# Shaping an antibody Fv against a Sulfurimonas protein

The target is an organic solvent tolerance-like N-terminal domain-containing protein from Sulfurimonas sp.

Target sequence: MLGSAATRYSNRYTVQNIDYTDNEKEEYIANMKAQHGIYKDNIVTLSGNVAYVRDDGLTFKTQKAVYKKKTSSVVSDVGYVAYLNDSIIKGSYIRYNNKKNRIFSKNVRAKIELQER

Starting heavy (HC) and light (LC) chains, each numbered sequentially: VH: DVQLQESGPSLVKPSQTLSLTCSVTGDSVTRRDWSWIRKFPGNRLEYMGYVEYRGSTYYNPSLKSRISITRDTSKNQYYLDLNSVTTEDTATYYCANRAGNYWGQGTLVTVSA VL: DIVLTQSPATLSVTPGNSVSLSCRASQSVEEVMHWYQQKSHESPRLLIKYANVLQSGIPSRFRGRGRGTRFRLSINSVETEDFGMYFCQQSYRPPRTFGGGTKLEIK

This is the structural model for those sequences.
């Protein structure tokens, strides 16, 4: 995990200007950026222009994302936008459970690009 | 890890079909969407079309029925066929994934009598 | 077709100075604007997607902003490796279109 500053406290670890690239997975190379990160009690909280990018074109943007290691889940409750294959999906809440490979979201609005023949 | 390489003729005569191959390594051609883009003299770029991972295609209307993009999964390649070329089709041709983060090196194709 | 107009056509800058490149769309593309760099005899390099999402491996001196019809690419403290062509590209409405480019050159 790369950042411009990191601080260790007795019960937490903070990082500024996160830029993390995961290129060890065989399916995709992914990049995560955020202005701030906090790690405490197996919970990672990212905030400030959070962006997740996969090399297949998936792009996910939010202002806050929380990863809970115990449940292998990622949540954003402050709104998000996702882009893939020229489609746009927006919502006010999203949760992804990595173990079950399931997505739940609220107030979903979508623009699906229809292709001309 | 994903790498793209264009191959094909550098010279094609007017009225013929321009045929190019993009060889893909580091991933299966069936796992991503793949594009052809060309750059004309004078630095004008044109998005020609793409084939989706499921096999569906999109073609720029400016190319009408002249363009075909196909795949060969056993060779891990995808192809561009452009029919009835004219000198106006002279360009550097690039293969790229649809997301735009992997590109071949480009190949110059000249259409000349 | 959505027409993308880039300005200026050429921008001369001394390394170390900052610049801003403009891209204007003929109709709204929301945030679906991308930026590429292309140096002589190289393939395009994706810098920014969706107006402001910096791509992996791209230096943080590059920054994108904009929404609707007006977009900018900023480069803080230009380095000698930054000279070349810059193109904007929209994928909001087919066909996907590119701008005419801005040449960034040494002053």
């Amino acid at each position: 995990m790369l950042g411009s500053a990191a601080t260790r406290y007795s019960n937490r670890y903070t990082v500024q200007n996160i830029d993390y690239t995961d290129n060890e997975k065989e399916e995709y190379i992914a990049n995560m950026k955020a202005q701030h990160g906090i790690y405490k009690d197996n919970i990672v909280t990212l905030s400030g222009n959070v962006a997740y990018v996969r090399d297949d074109g998936l792009t996910f943007k939010t202002q806050k994302a929380v990863y809970k290691k115990k449940t292998s889940s990622v949540v954003s409750d402050v709104g998000y936008v996702a882009y893939l294959n020229d489609s746009i999906i927006k919502g006010s809440y999203i949760r992804y459970n990595n173990k079950k490979n399931r997505i739940f979201s609220k107030n979903v609005r979508a623009k699906i690009e229809l292709q001309e023949r | 890890d994903v790498q793209l390489q264009e191959s094909g003729p550098s010279l094609v005569k007017p009225s013929q079909t321009l045929s190019l191959t993009c060889s893909v390594t580091g991933d299966s051609v069936t796992r991503r969407d793949w594009s052809w883009i060309r750059k004309f003299p004078g630095n004008r770029l044109e998005y020609m079309g793409y084939v989706e991972y499921r096999g569906s295609t999109y073609y720029n209307p400016s190319l009408k029925s002249r363009i075909s993009i196909t795949r060969d999964t056993s060779k891990n390649q995808y192809y561009l066929d452009l029919n009835s070329v004219t000198t106006e089709d002279t360009a550097t041709y690039y293969c790229a994934n649809r997301a735009g983060n992997y590109w071949g090196q480009g190949t110059l194709v000249t259409v000349s009598a | 077709d959505i027409v993308l107009t880039q300005s200026p056509a050429t921008l001369s800058v001394t390394p170390g100075n900052s610049v801003s490149l403009s891209c204007r769309a003929s109709q709204s593309v929301e945030e679906v604007m991308h930026w590429y760099q292309q140096k002589s005899h190289e393939s395009p390099r994706l810098l920014i997607k969706y107006a402001n999402v910096l791509q992996s491996g791209i230096p943080s001196r590059f920054r994108g902003r904009g929404r609707g019809t007006r977009f900018r690419l900023s480069i803080n403290s230009v380095e000698t490796e930054d000279f070349g062509m810059y193109f904007c590209q929209q994928s909001y409405r087919p066909p996907r279109t590119f701008g005419g480019g801005t040449k960034l050159e040494i002053k």

All structures here are computed, and every outcome comes from comparing modelled interfaces rather than from measurement.

## Mutant 1

HC A99 grazes target D55, D56 and G57, and LC E30 grazes target I88 and K90. Weaker or stronger: the binder with HC A99Y/LC E30M?

Weaker, by prediction. The pose shifts, with the tyrosine against target E27, Y28 and D56 and the methionine against target V53. The added bulk may force a poorer fit.

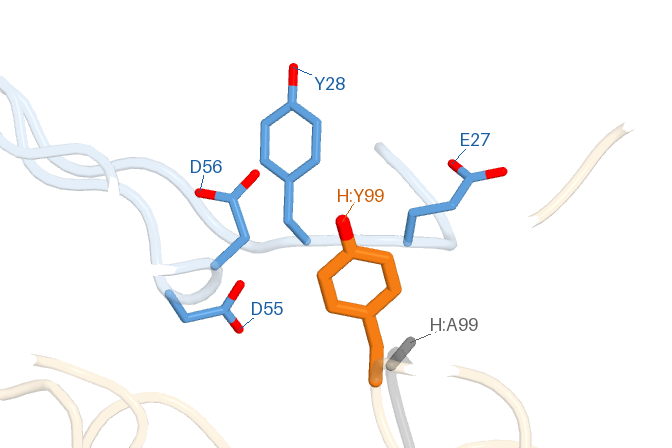
HC A99Y near target E27, Y28, D55 and D56, with the parent overlaid on the new pose (old side chain gray, new orange, target blue). The close-ups each come from a single predicted structure, whose polar contacts are dashed; a bond that most other predictions lack is treated as absent in the text.

## Mutant 2

HC R32 forms a salt bridge and a backbone hydrogen bond with target D55, while HC E52 has no steady partner. Is the HC R32Q/E52K mutant a stronger binder?

Yes, it is predicted to be stronger, and it becomes the parent. In a shifted pose, the glutamine rests on target D56 and the lysine pairs with target E113. Reversing the charge beside that acid plausibly helps, though the substitutions are not separated.

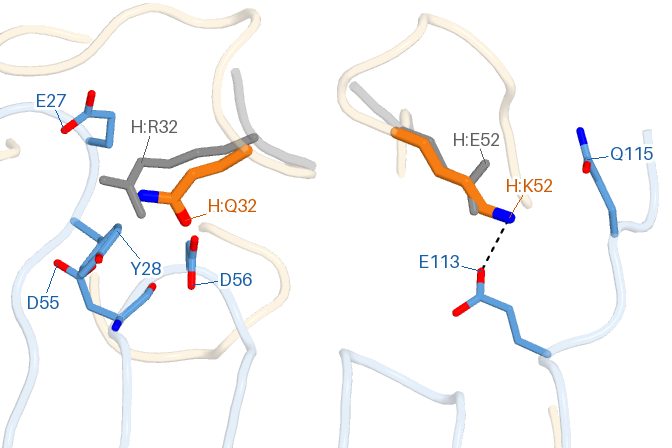
HC R32Q/E52K near target D55, D56 and E113.

## Mutant 3

HC D33 hydrogen-bonds to target N85, and HC K52 pairs with target E113. LC Y50 lies on target T59 and Y83, bonding through its backbone to target K61 and also to the backbone of target N85. How would affinity compare after HC D33L/K52H/LC Y50W?

Predicted affinity is far lower. No reliable pose emerges, so we cannot apportion blame among three altered contacts.

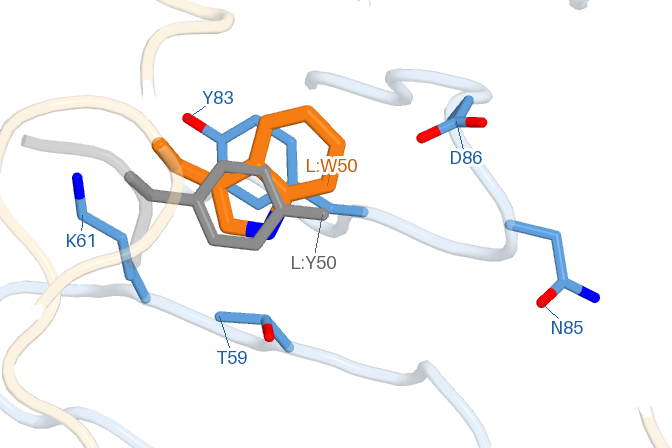
LC Y50W near target T59, K61, Y83 and N85.

## Mutant 4

LC S91 only brushes target D86, while LC Y50 covers target T59 and Y83. Might LC Y50H/S91F weaken binding?

Yes, in the model. Histidine keeps the packing and the bond to target K61, but not that to N85, and phenylalanine merely skims target N85 and D86. The smaller, more polar ring may pack less well, or phenylalanine may suit its polar neighbours poorly.

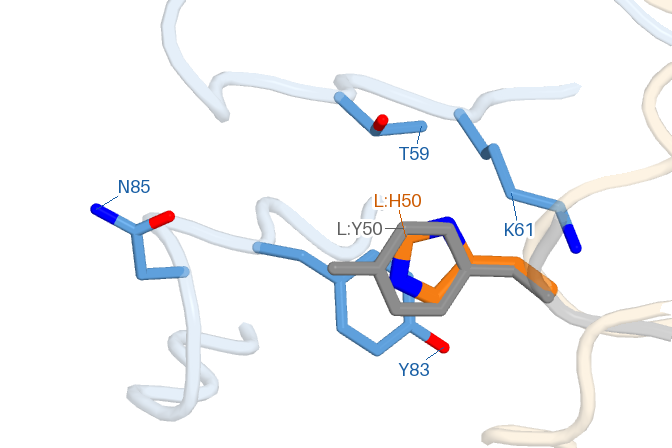
LC Y50H near target T59, K61, Y83 and N85.

## Mutant 5

Near LC Y50 and its patch on target T59 and Y83, the backbone of LC L54 hydrogen-bonds to target K33. Does LC Y50F/L54F weaken or strengthen binding?

It weakens predicted binding greatly, leaving no dependable pose. The first substitution removes only a hydroxyl, so one suspects that a ring at LC 54 disturbs the loop.

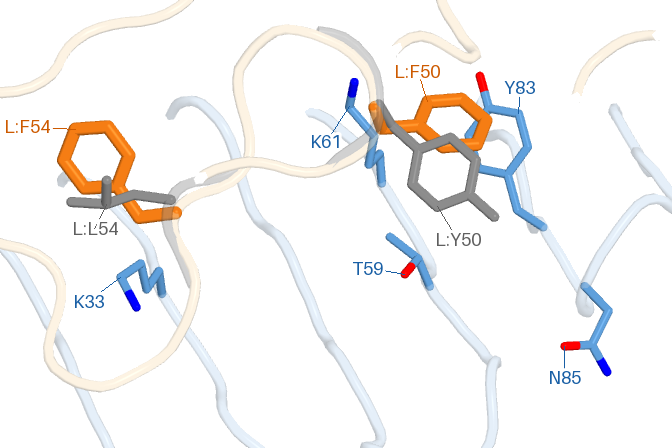
LC Y50F/L54F laid onto the parent's pose, near target K33, T59 and Y83.

## Mutant 6

Neither LC V29 nor LC R93 holds a steady contact with the target. Is LC V29I/R93D a stronger binder?

Yes, the prediction is stronger, and both substitutions carry forward. The aspartate forms a salt bridge with target K111, while the isoleucine still has no partner. Trading a like charge for an opposite one is the likeliest explanation.

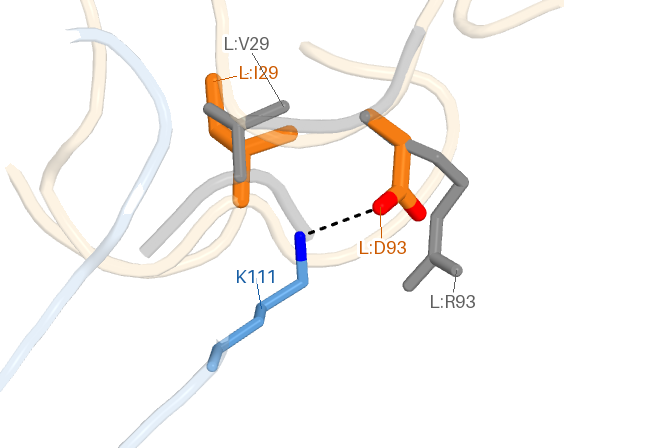
LC V29I/R93D with target K111.

## Mutant 7

HC R98 packs against target N85 and pairs with D86 and E113. HC Y102 lies against and hydrogen-bonds to target D55, and LC E30 now pairs with target K90. Imagine the parent with HC R98Q/Y102F/LC E30Y: how does its affinity compare?

It is computed to be much lower. All three positions lose their firm contacts, despite new HC contacts with target D86 and Q115. The combined polar losses probably matter, but need not matter equally.

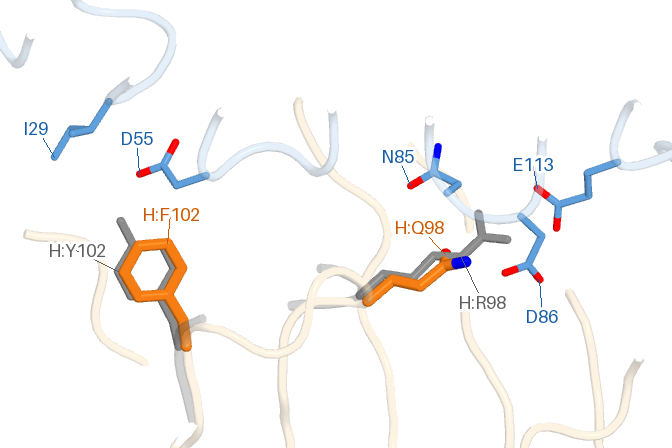
HC R98Q/Y102F near target D55, N85, D86 and E113.

## Mutant 8

LC R96 forms a salt bridge with target D86, and LC Y50 rests on target T59 and Y83. Would you say LC Y50W/R96H weakens binding?

Yes, by a wide predicted margin. Histidine offers target D86 only a hydrogen bond. Tryptophan keeps the packing and bonds to target T59, but the bonds to K61 and N85 disappear, as does the salt bridge from LC E31 to target K61. The larger ring may unsettle this cluster.

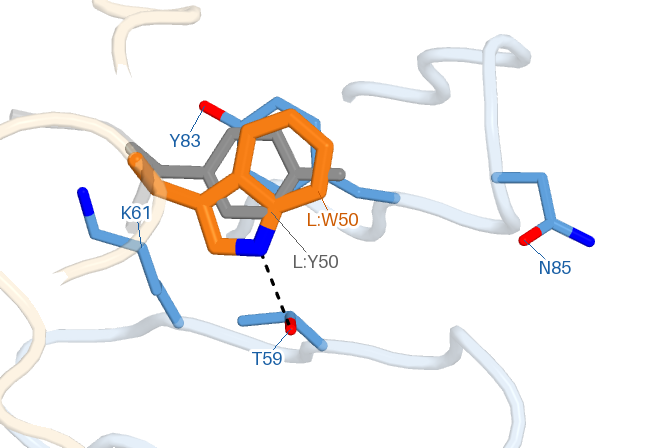
LC Y50W near target T59, K61, Y83 and N85.

## Mutant 9

LC V32 lightly touches target Y83 and I88, as LC S56 does target T21 and N31. Weaker or stronger with LC V32A/S56T?

Neither: predicted binding is about the same, and the parent stays. Alanine withdraws from the target and threonine remains at its fringe, suggesting that these glancing contacts contribute little.

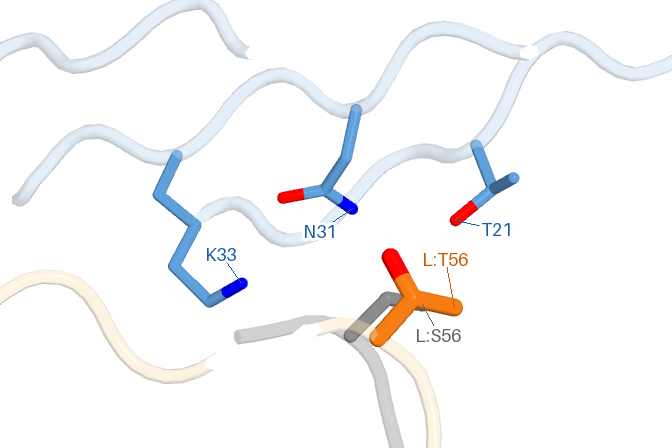
LC S56T near target T21, N31 and K33.

## Mutant 10

LC M33 has no steady target contact, LC V53 sits against target A51 and K61, and LC Q55 skims target K33 and V53. Does LC M33V/V53I/Q55M bind more strongly?

Yes, according to the model, and it is the new parent. Isoleucine keeps both contacts and also reaches target V53, while the other two positions stay largely disengaged. Its extra carbon may fill out a hydrophobic patch, although it is not tested alone.

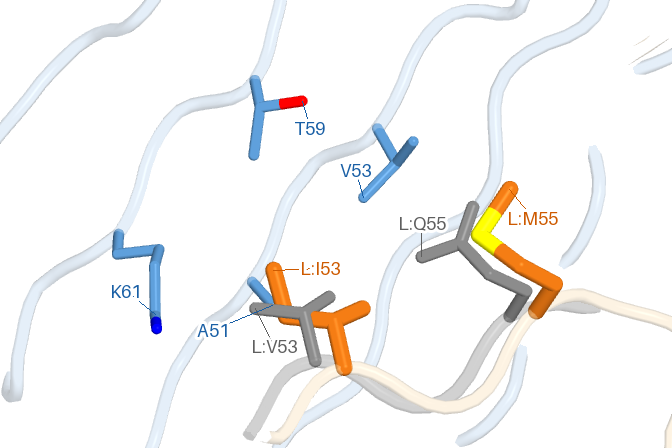
LC V53I/Q55M near target A51, V53 and K61.

## Mutant 11

HC D33 bonds to target N85 but sits near the like-charged target E113. LC Y50 covers target T59 and Y83, and LC L54 bonds through its backbone to target K33. What happens to affinity with HC D33T/LC Y50K/L54V?

Predicted affinity falls sharply, and the model settles on no clear pose. A lysine replacing a ring beside target K61 could be unfavorable, but any of the three may contribute.

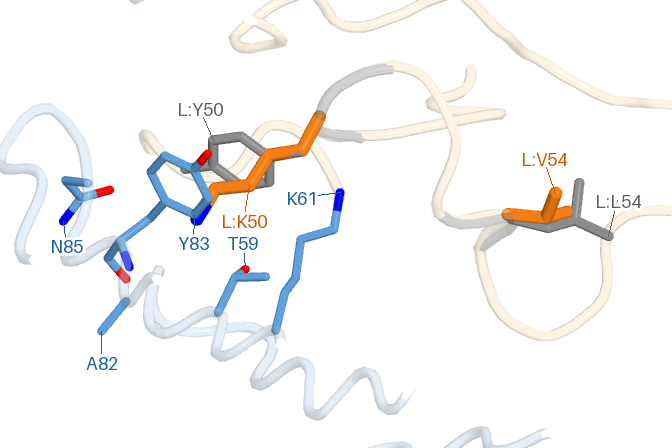
LC Y50K/L54V laid onto the parent's pose, near target T59, K61 and Y83.

## Mutant 12

HC K52 pairs with target E113, LC N52 hydrogen-bonds to target K61, and LC R96 pairs with target D86. Could HC K52M/LC N52E/R96D make a weaker binder?

Yes, a far weaker one by prediction. Methionine lies on target Q115 with no charge to offer, and aspartate faces the like charge of target D86. The new glutamate pairs with target K61, but LC E31 switches from that lysine to K90. Two lost pairings with the target's acids probably outweigh this reshuffle.

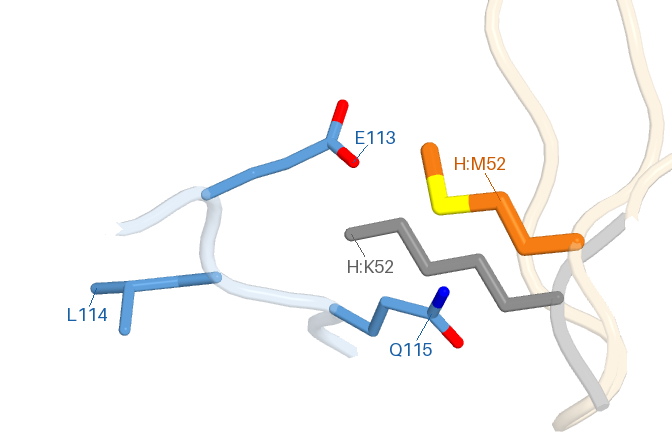
HC K52M near target E113, L114 and Q115.

## Mutant 13

HC R31 rests against target E27, while LC D93 and R96 pair with target K111 and D86 respectively. Weaker or stronger: HC R31N/LC D93E/R96W?

Much weaker, the model says. Asparagine and glutamate find no steady partners, and tryptophan only grazes target N85. Both salt bridges vanish, hinting that at LC 93 length matters as well as charge.

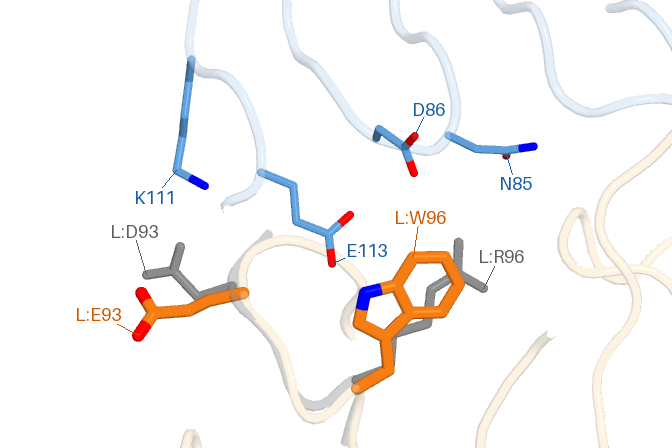
LC D93E/R96W near target N85, D86, K111 and E113.

## Mutant 14

HC R98 pairs with target D86 and E113, LC V32 brushes target Y83 and I88, and LC Y50 lies on target T59 and Y83. Is HC R98S/LC V32L/Y50W a stronger binder?

No, it is predicted to be far weaker, with no trustworthy pose to explain why. Every mutant carrying LC Y50W has fared poorly, though always alongside other substitutions.

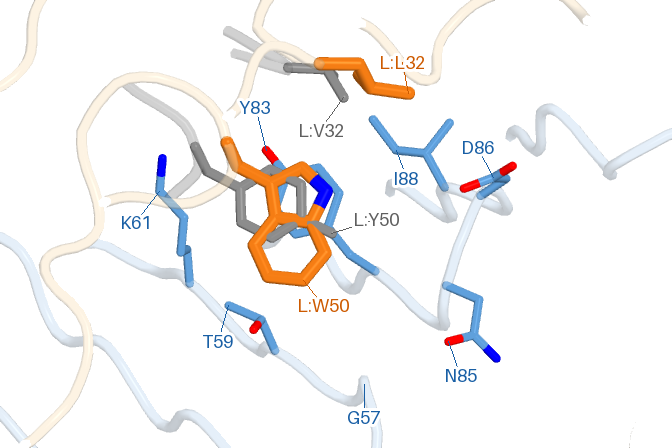
LC V32L/Y50W near target T59, K61, Y83 and I88.

## Mutant 15

HC R31 leans on target E27, and LC S56 skims target T21 and N31. Picture the parent with just HC R31N/LC S56G: where does its affinity stand?

Lower, as computed. Neither new residue holds a contact, although HC K52 gains a bond to target Q115. Asparagine may be too short to reach target E27, and glycine may loosen its loop.

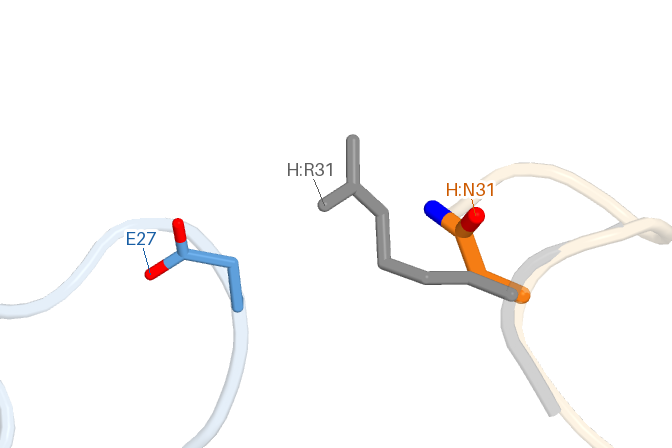
HC R31N with target E27.

## Mutant 16

HC Y50 grazes target D86, while HC Y102 packs against and bonds to target D55. Do you suppose HC Y50S/Y102L weakens binding?

Yes, predicted binding is weaker. Both positions disengage, and HC Q32, N97 and R98 lose contacts with target D56, D55 and N85 respectively, while new bonds form to Q115 and E116. The tyrosine at HC 102 may help secure the target's acidic loop.

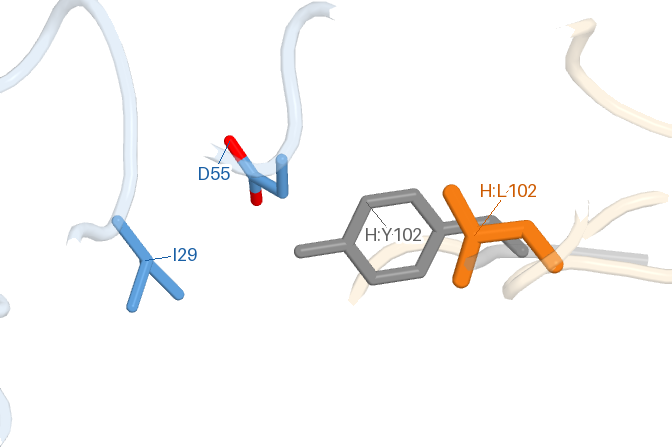
HC Y102L near target I29 and D55.

## Mutant 17

HC S56 just reaches target E116, and LC D93 and R96 hold their salt bridges to target K111 and D86. Weaker or stronger with HC S56N/LC D93W/R96F?

Weaker in the prediction. Asparagine bonds to target Q115, tryptophan lies along K111 and phenylalanine skims E113. Both salt bridges go, as does that from HC K52 to target E113, so aromatic packing seems a poor replacement for charge here.

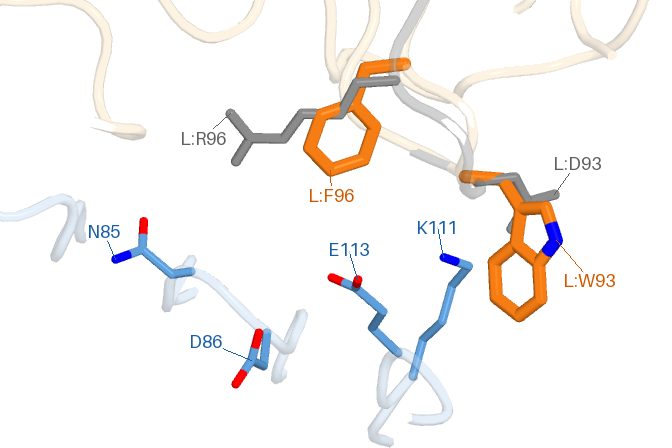
LC D93W/R96F near target D86, K111 and E113.

## Mutant 18

HC R98 touches target N85 and pairs with D86 and E113, while LC Y50 packs on target T59 and Y83 and bonds to K61 and N85. Is HC R98Q/LC Y50F a stronger binder?

No, it is predicted to bind about as well, and the parent stays. Both positions keep their packing but lose their polar bonds, which appear dispensable here. That points toward LC L54F in mutant 5, and HC Y102F or LC E30Y in mutant 7, although the parents differ.

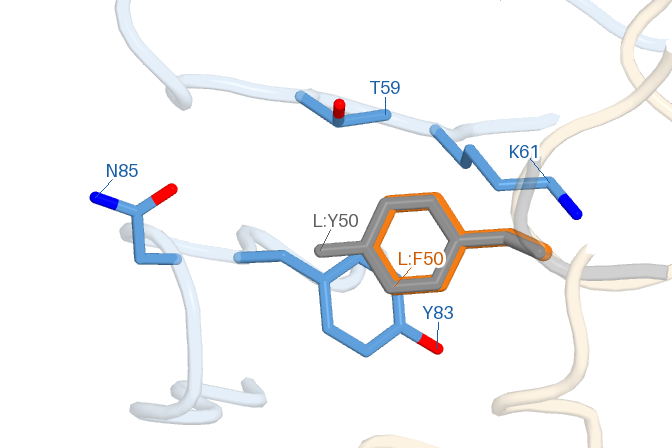
LC Y50F near target T59, K61, Y83 and N85.

## What the target wants

The best design is mutant 10, carrying HC R32Q/E52K and LC V29I/M33V/V53I/Q55M/R93D. It has a confidently modelled interface and is predicted to bind far better than the start.

Final sequences: VH: DVQLQESGPSLVKPSQTLSLTCSVTGDSVTRQDWSWIRKFPGNRLEYMGYVKYRGSTYYNPSLKSRISITRDTSKNQYYLDLNSVTTEDTATYYCANRAGNYWGQGTLVTVSA VL: DIVLTQSPATLSVTPGNSVSLSCRASQSIEEVVHWYQQKSHESPRLLIKYANILMSGIPSRFRGRGRGTRFRLSINSVETEDFGMYFCQQSYDPPRTFGGGTKLEIK

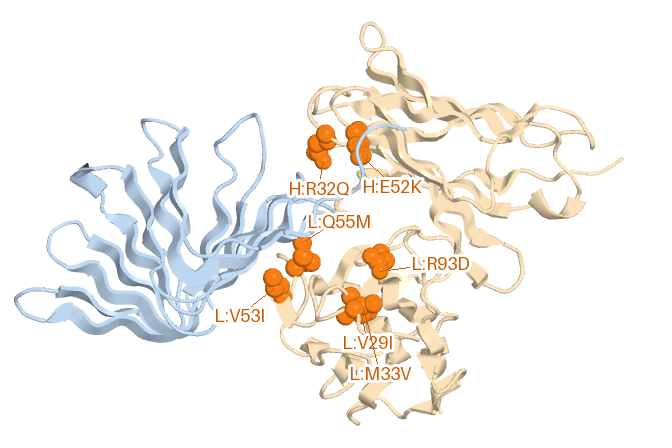
The final complex, with the target pale blue, the binder pale orange and the substituted side chains as orange spheres.

The predictions favor matched charges, though all the evidence comes from combined substitutions: lysine at HC 52 for target E113, arginine at LC 96 for target D86, and aspartate at LC 93 for target K111. They also favor keeping the glutamates at LC 30 and 31, which face target K90 and K61.

For packing, they favor tyrosine or phenylalanine at LC 50 over target T59 and Y83, and isoleucine at LC 53 against target A51, V53 and K61. HC Y102 on target D55 and HC R31 on target E27 look worth retaining, as does LC Y92, unchanged throughout, on target I88 and K111.

HC 98 can apparently spare its charge, and LC 32 and 56 tolerate alanine and threonine respectively. The predictions discourage replacing LC R96, L54 or HC D33, putting tryptophan, histidine or lysine at LC 50, and trading salt bridges for aromatic bulk.